Biochemist: This site on the NADH-dependent FMN reductase SfnE poses a mixed chemical problem. A helix offers small alanines among charged glutamates, while the neighbouring strand combines hydrophobic side chains, a lysine and polar backbone. Our binder is a nanobody, and each chain is numbered sequentially, without an antibody scheme.

The target is: MSTPLNVVALSGGTSRPSRTLALTEAILAELAEHLHIKPHLIELGEIARPLGSALWRSELPEAVEQQLRLVEKADLLVVTTPVYRGSFTGHFKHLFDLIGQDALVDTPVLLAATGGSERHALVLDHQLRPLFSFLQALTLPIGVFASQAEMADYRVSSAALAARIRLAAERAVPLFGAHHALRKSA

The starting nanobody is: EVQLVESGGGLVQAGGSLRLFCAASGFIFKTWLMAWLRQAPGKRREWVADINMYQNTNYADSVKDRFTISRDNAKNTVSLQMNSLKPEDTAIYFCARALELWSDEPLNNESDYAYWGQGTQVTVSS

Structure prediction before any mutation:
């Protein structure tokens, strides 16, 4: 079995319980069905205060700096944000303002978001994709938007949402070659 | 909310066996590293065994070859099969979820775990 892929997942939610965290975990669980992964989960709410107080990366406490290094070294980055005011959260953006300018060049990125209704689903293409395209990341063509109605008790409850998560995970597999794949396409 | 509920404890004679169960809810169970720890009277909680998402296991030296940790991802359960029990195995046994999804090393410190069950008592009589 080859060395597992470093999959770093960022949950942009700051509350507990969190639909954004639940979606992030569901995406990681599905990726683990298709790829041999070493997952790392970063909850933005756990680092938000020291992150938000820093104007420059050199001001970050070591514990937060280590989280940024994990993001920069990911083989696959999963980014999930709640929709705030039509976009990603300010803390989400600030993290990406502090990473190295060239750190995500050609990094595969799976885009995800949670929102109150399906009308916000285009946040993936109109807000998230342009940010990561500026960073020259390799954004996956299938992202995952989860509406509040598709999640019960802070977990995935919609078969349609589960199918979109599965499709996104399946579309990540070709980026990493056959030796990292765990199951065959039907 | 993360919830872990242990069961299966009881009184057993030395040399006997017990199987402990832990029911997990409130999180995506199959990706998380799970563990059993125990606390004997007057002692600190000590790590017993852990199991990761791919069912790779680690054991404390004191229980190796006698205890088996397992998980059933379909039922969201972690189990601990305890064989050849000794009086020194008497303790409250806790199911725990790690702070991290993954570790390349055994997570053998209490501080590596964030969420705990209420515990189940195992008493081994001589």
């Amino acid at each position: 079995m080859s060395t597992p892929l470093n999959v770093v997942a960022l949950s942009g939610g700051t509350s507990r319980p969190s639909r954004t965290l639940a979606l992030t975990e569901a995406i990681l669980a599905e990726l683990a069905e298709h790829l041999h992964i070493k997952p790392h989960l970063i909850e933005l709410g756990e680092i938000a205060r020291p992150l938000g107080s820093a104007l420059w990366r050199s001001e970050l406490p070591e514990a937060v700096e280590q989280q940024l290094r994990l993001v920069e070294k990911a083989d696959l980055l999963v980014v999930t944000t709640p929709v705030y005011r039509g976009s990603f959260t300010g803390h989400f953006k600030h993290l990406f303002d502090l990473i190295g300018q060239d750190a995500l060049v050609d990094t595969p990125v799976l885009l995800a978001a949670t929102g109150g209704s399906e009308r916000h689903a285009l946040v993936l293409d109109h807000q998230l994709r342009p940010l990561f395209s500026f960073l020259q990341a390799l954004t996956l063509p299938i992202g995952v938007f989860a509406s509040q109605a598709e999640m019960a008790d802070y977990r995935v409850s919609s078969a349609a949402l589960a199918a979109r998560i599965r499709l996104a995970a399946e579309r990540a597999v070709p980026l990493f070659g056959a030796h990292h794949a765990l199951r065959k396409s039907a | 909310e993360v919830q872990l509920v242990e069961s299966g404890g009881g009184l057993v004679q030395a040399g006997g066996s017990l199987r402990l169960f832990c029911a997990a809810s409130g999180f995506i169970f199959k990706t998380w590293l799970m563990a059993w720890l125990r606390q004997a009277p007057g002692k600190r909680r000590e790590w017993v065994a852990d199991i990761n998402m791919y069912q790779n296991t680690n054991y404390a030296d004191s229980v190796k070859d006698r205890f088996t940790i397992s998980r059933d991802n379909a039922k969201n359960t972690v189990s601990l099969q305890m064989n050849s029990l000794k009086p020194e195995d008497t303790a409250i046994y806790f199911c725990a979820r790690a702070l991290e999804l993954w570790s390349d090393e055994p997570l053998n410190n209490e501080s590596d775990y964030a969420y705990w069950g209420q515990g189940t008592q195992v008493t081994v009589s001589s």

Structural biologist: Structures and binding changes alike are computed, not measured in the lab. At the start, the binder's CDR1 lies against the helix, while CDR2 and CDR3 meet the strand and the loop leading into it. Each design is built on the running best and compared with it, beginning with this sequence.

Biochemist: How do M53W and L101M alter the way the binder recognises the target?

Structural biologist: Predicted recognition worsens. The binder's M53 in CDR2 and L101 in CDR3 both rest on target P39, and L101 also reaches target L41. The variant cannot be placed reliably, so its contacts are unknown. Tryptophan may crowd the proline, but either mutation could be responsible.

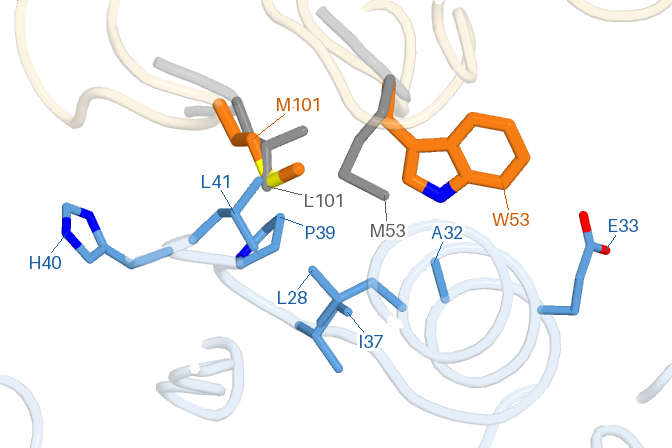
L101M and M53W near target P39 and L41, with old side chains gray, new ones orange and target residues blue. These views use one predicted model apiece and draw its polar contacts as dashes; the text goes by what most predictions agree on, which may be fewer bonds.

Biochemist: What do K30V and Y54W do to binding?

Structural biologist: They greatly weaken predicted binding, leaving no dependable pose. K30 in CDR1 touches target A29 and forms a salt bridge with target E33, which valine cannot make. Y54 in CDR2 lies against target H36 and hydrogen-bonds to the target's I37 backbone, an arrangement tryptophan may not reproduce.

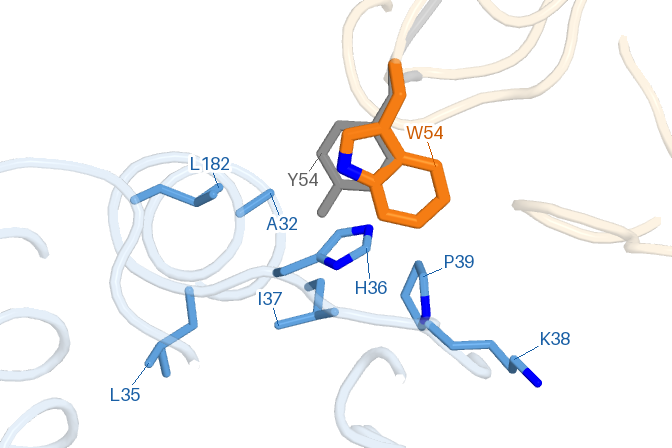
Y54W laid onto the earlier pose, beside target L35, H36 and I37.

Biochemist: How do W102G and D104Y change affinity for the target?

Structural biologist: They are expected to lower it sharply. In CDR3, W102 covers target K38 and P39, while D104 pairs with that lysine's charge. The new arrangement is uncertain, but removing both the ring and the acid plausibly undoes the grip on this strand.

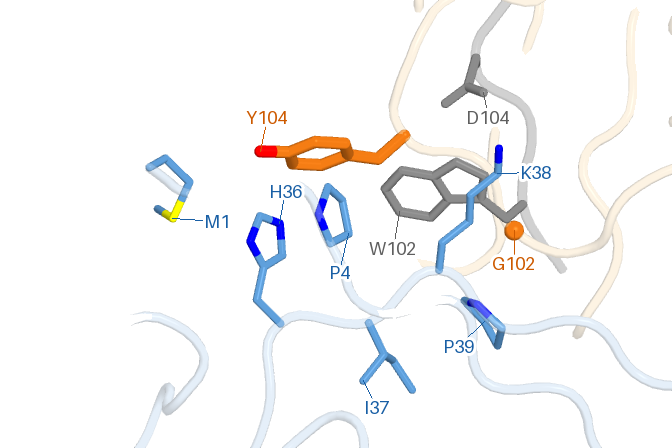
W102G and D104Y beside target I37, K38 and P39.

Biochemist: How does K30R alter recognition?

Structural biologist: Predicted recognition is essentially unchanged, so the start remains the running best. Arginine keeps the contact with target A29 but loses the salt bridge to target E33, suggesting that this bridge contributes little here.

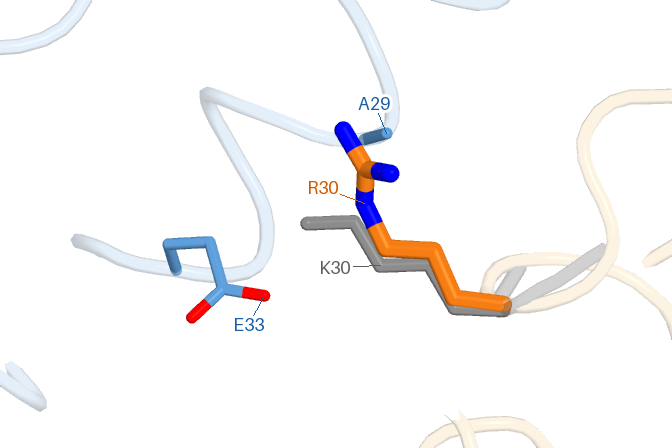
K30R beside target A29 and E33.

Biochemist: What does Y115T do to binding?

Structural biologist: Nothing notable; modelled binding holds steady, and the mutation is not kept. Y115 in CDR3 only grazes target R16, and threonine makes no lasting contact, so there seems little to lose.

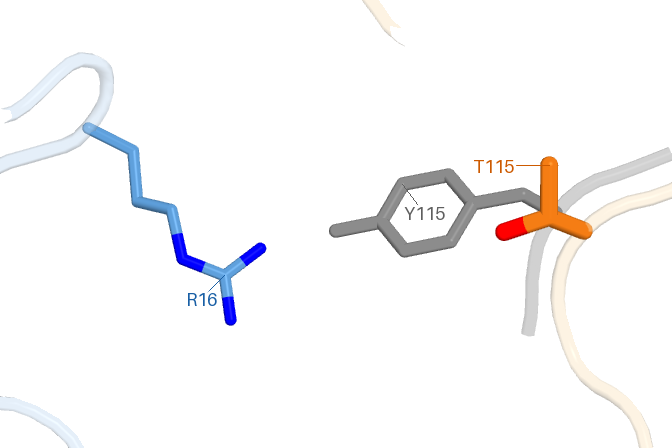
Y115T beside target R16.

Biochemist: How do Y54Q and D104Y change affinity?

Structural biologist: Computed affinity falls steeply, and the binder's position becomes unclear. Glutamine can hydrogen-bond but lacks the ring that lies on target H36, while tyrosine cannot replace aspartate's charge opposite target K38. Either loss could matter.

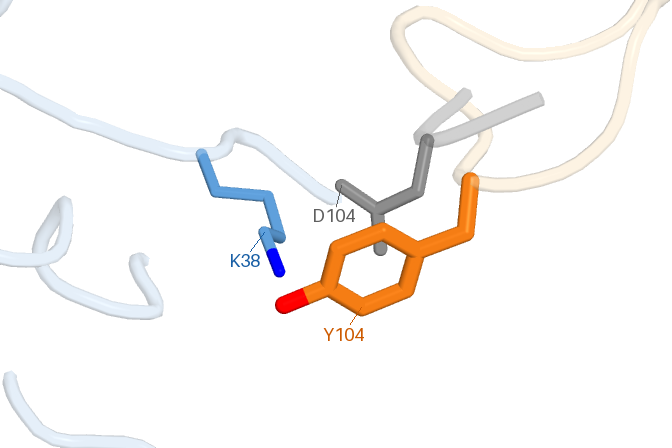
D104Y laid onto the earlier pose, beside target K38.

Biochemist: How does pairing K30R with D104Y alter recognition?

Structural biologist: It becomes far worse in the prediction, with no trustworthy pose. Since K30R alone is tolerated beside the helix, suspicion falls on D104Y, which replaces the salt bridge partner of target K38 with a bulky neutral ring.

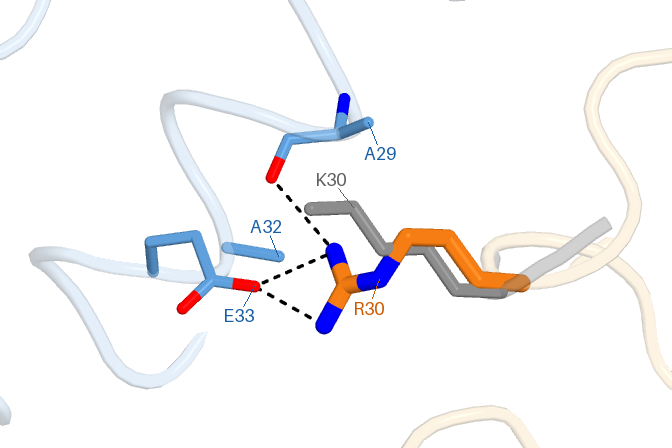
K30R near target A29, A32 and E33.

Biochemist: What do L101Y and Y115R do to binding?

Structural biologist: They weaken predicted binding, and the new contacts are unresolved. Tyrosine may fit poorly where leucine meets target P39 and L41, and arginine could be repelled by target R16. These effects cannot be separated.

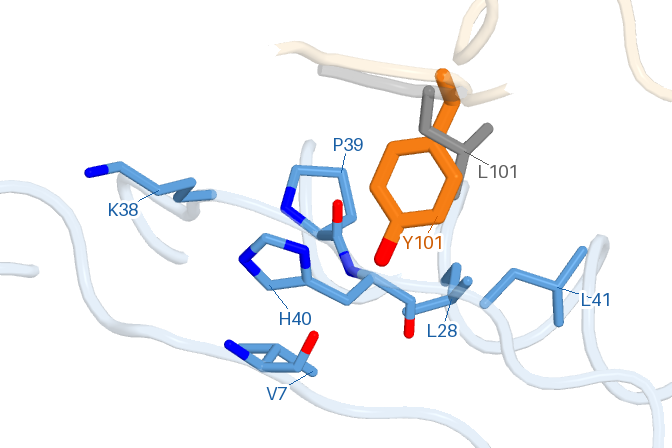
L101Y laid onto the earlier pose, near target P39, H40 and L41.

Biochemist: How does W32I change affinity?

Structural biologist: It is predicted to lower it greatly. W32 in CDR1 hydrogen-bonds to target E25 and leans on target L41. Isoleucine has no side-chain donor, and its branched hydrocarbon may sit badly beside the glutamate, though without a reliable pose that is conjecture.

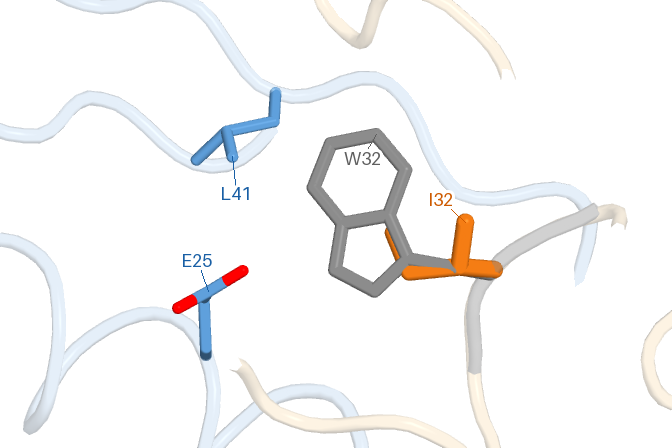
W32I laid onto the earlier pose, beside target E25 and L41.

Biochemist: How does W102I alter recognition?

Structural biologist: Modelled recognition worsens severely, and the binder finds no convincing placement. This single mutation suggests that target K38 and P39 favor a broad ring against their hydrocarbon surfaces, and that hydrophobicity alone is insufficient.

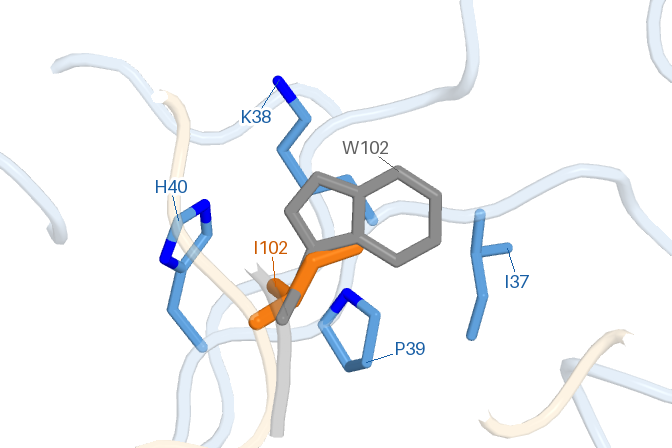
W102I beside target K38, P39 and H40.

Biochemist: What does Y54L do to binding?

Structural biologist: It weakens predicted binding drastically and leaves the pose in doubt. Leucine has neither tyrosine's flat face for target H36 nor a hydroxyl to offer the target's I37 backbone, so one or both features probably matter.

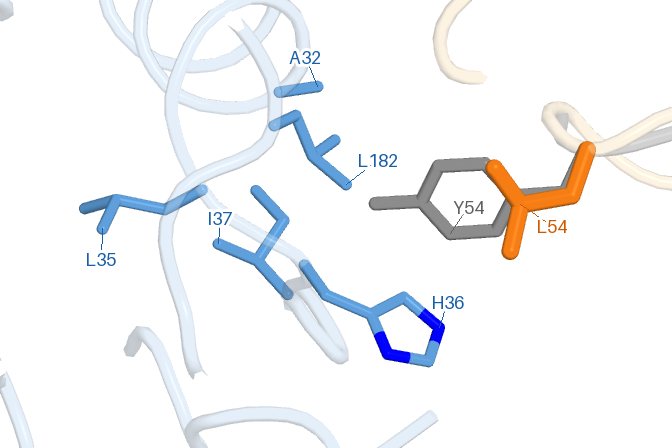
Y54L laid onto the earlier pose, near target L35, H36 and I37.

Biochemist: How does W32S change affinity?

Structural biologist: It raises predicted affinity, and this design becomes the running best. Serine gives up tryptophan's contacts with target E25 and L41 and makes no stable replacement, while the binder's Y54 gains a hydrogen bond to the target's L35 backbone. Perhaps a small polar residue lets the loops settle in a way that neither tryptophan nor isoleucine allows.

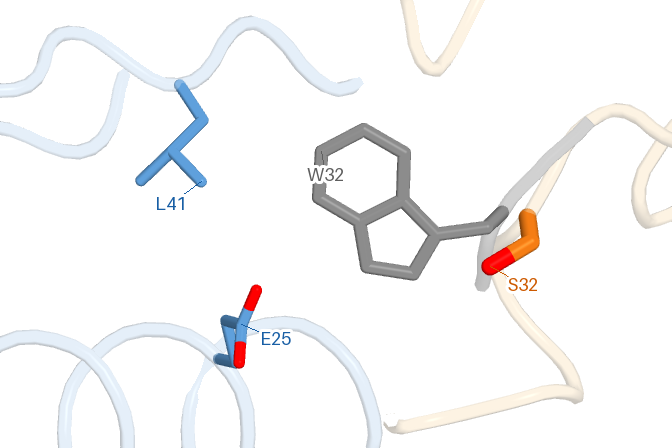
W32S beside target E25 and L41.

Biochemist: How do K30R and T31I alter recognition?

Structural biologist: Predicted recognition improves, and both join W32S in the running best. In CDR1, T31 touches only target A29, whereas isoleucine spreads across target E25, L28 and A29. R30 keeps the contact with target A29 and the bridge to E33, though it packs less against that glutamate. The binder's E100 also gains a hydrogen bond to target H40. Better hydrophobic coverage of the helix is a plausible cause, but neither mutation is isolated in this background.

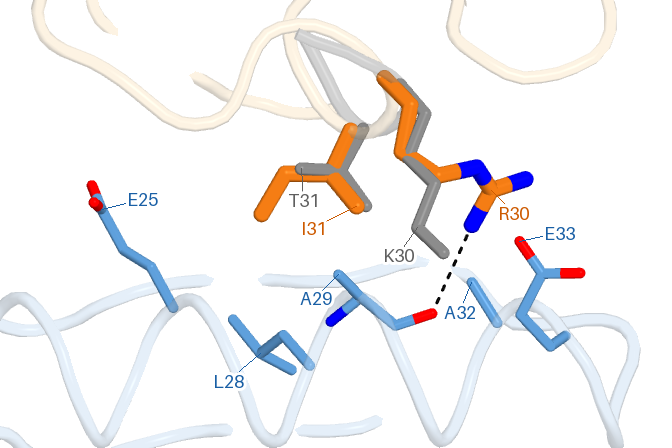
T31I and K30R near target E25, L28, A29 and E33.

Biochemist: What do Q55G and E100N do to binding?

Structural biologist: They strengthen modelled binding, and both carry forward into the running best. Position 55 in CDR2 has no persistent target contact before or after, and N100 in CDR3 loses the hydrogen bond to target H40. The binder's I28 now reaches target A29, while its Y54 lets go of the target's L35 backbone. These contacts do not readily explain the gain.

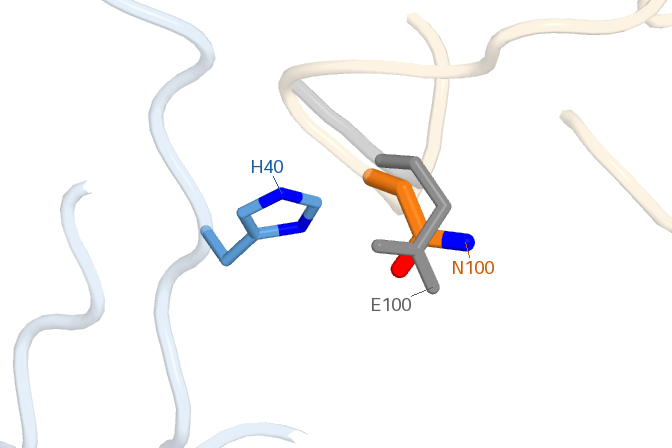
E100N beside target H40.

Biochemist: How do Y54T and W102I change affinity?

Structural biologist: Expected affinity drops sharply, with no well-defined complex. In the running best, Y54 holds target H36 and I37, and W102 spans target K38, P39 and H40. Shorter branched side chains probably cannot cover these surfaces, consistent with W102I alone.

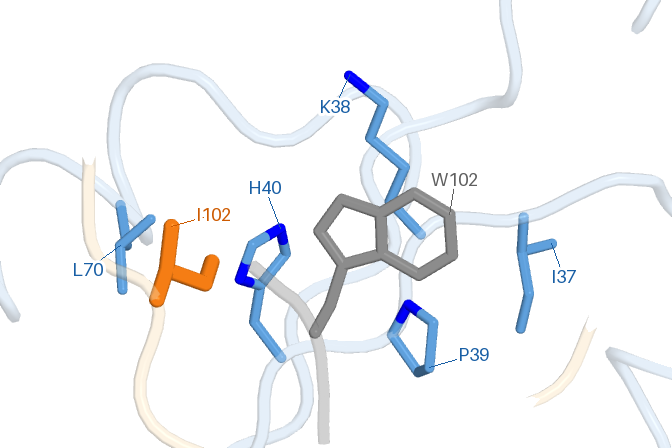
W102I laid onto the earlier pose, near target K38, P39 and H40.

Biochemist: How do L101W and W102Y alter recognition?

Structural biologist: Computed recognition is far worse. Where L101 rests on target P39, tryptophan instead meets target E25 and L41. Y102 retains target K38 and P39 but misses H40. Both shifts may loosen CDR3's hold on the middle of the strand.

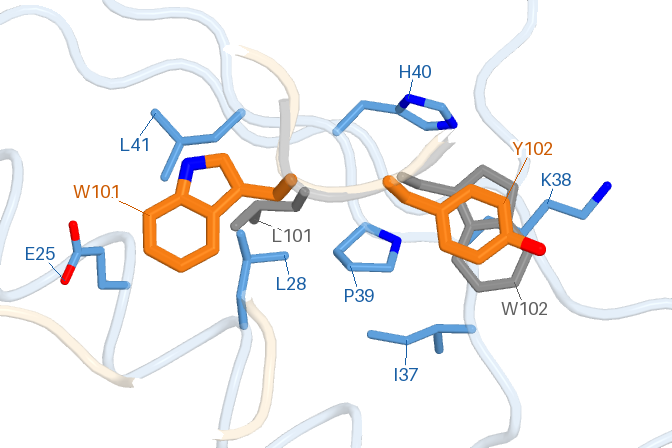
W102Y and L101W near target E25, K38, P39, H40 and L41.

Biochemist: What do I28S and W102Y do to binding?

Structural biologist: They weaken predicted binding. I28 in CDR1 covers target E25, A26 and A29; serine keeps only E25, adding a backbone hydrogen bond to it. Y102 again misses target H40. The new bond apparently fails to repay the lost packing.

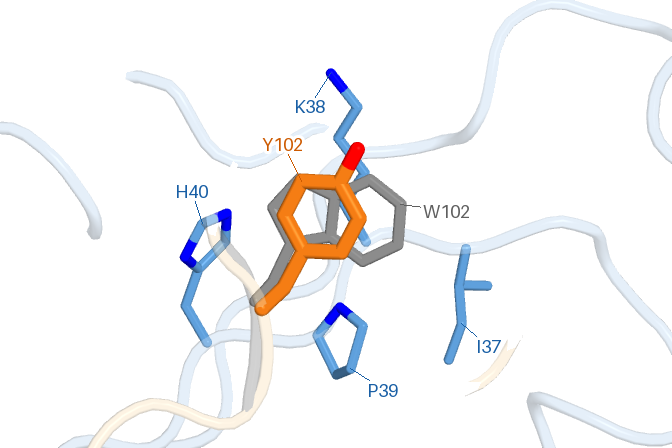
W102Y beside target K38, P39 and H40.

Biochemist: How does Y54D change affinity?

Structural biologist: It is predicted to lower it. Aspartate hydrogen-bonds to target H36 but gives up both the packing against that histidine and the bond to the target's I37 backbone. A polar link alone seems an incomplete substitute.

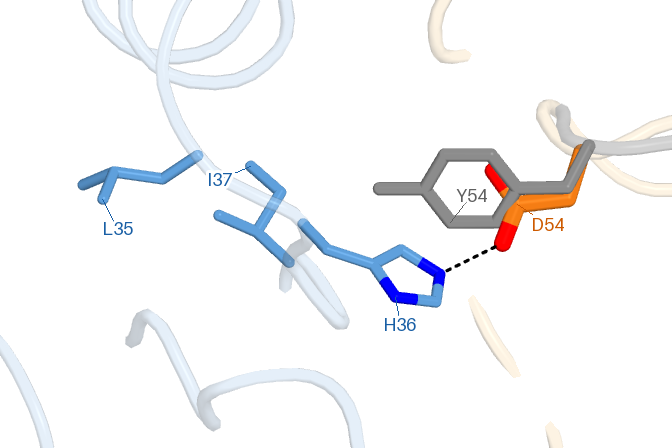
Y54D beside target L35, H36 and I37.

Biochemist: Which design comes out best overall?

Structural biologist: The one carrying K30R, T31I, W32S, Q55G and E100N. Its predicted binding is far better than the start's, and its interface is modelled with confidence.

Its sequence is: EVQLVESGGGLVQAGGSLRLFCAASGFIFRISLMAWLRQAPGKRREWVADINMYGNTNYADSVKDRFTISRDNAKNTVSLQMNSLKPEDTAIYFCARALNLWSDEPLNNESDYAYWGQGTQVTVSS

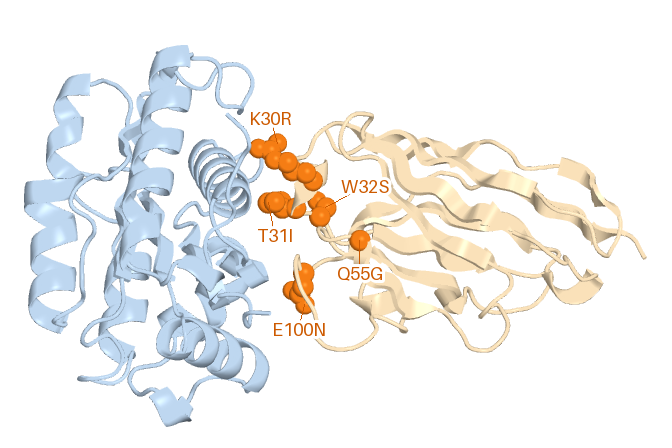
The whole final complex, with the target pale blue, the binder pale orange and side chains that differ from the start as orange spheres.

Biochemist: So what does this target want from a binder?

Structural biologist: Along the strand and adjoining loop, the predictions favor two particular aromatics: tyrosine at binder position 54 for target H36 and the I37 backbone, and tryptophan at 102 across target K38, P39 and H40. They also favor keeping the binder's D104 opposite target K38, and its M53 and L101 on target P39, although that evidence comes from paired mutations.

Against the helix, they favor aliphatic side chains at binder positions 28 and 31, both isoleucines touching target A29 in the final model. Lysine or arginine at 30 can pair with target E33. At binder position 32, small polar serine is preferred to tryptophan or isoleucine despite making no steady contact. The binder's Y115 ends up hydrogen-bonded to target R16, though threonine is tolerated there in the starting background.

The predictions argue against trading either key aromatic for an aliphatic or small polar residue, removing the charge at 104, or putting large rings at 53 and 101.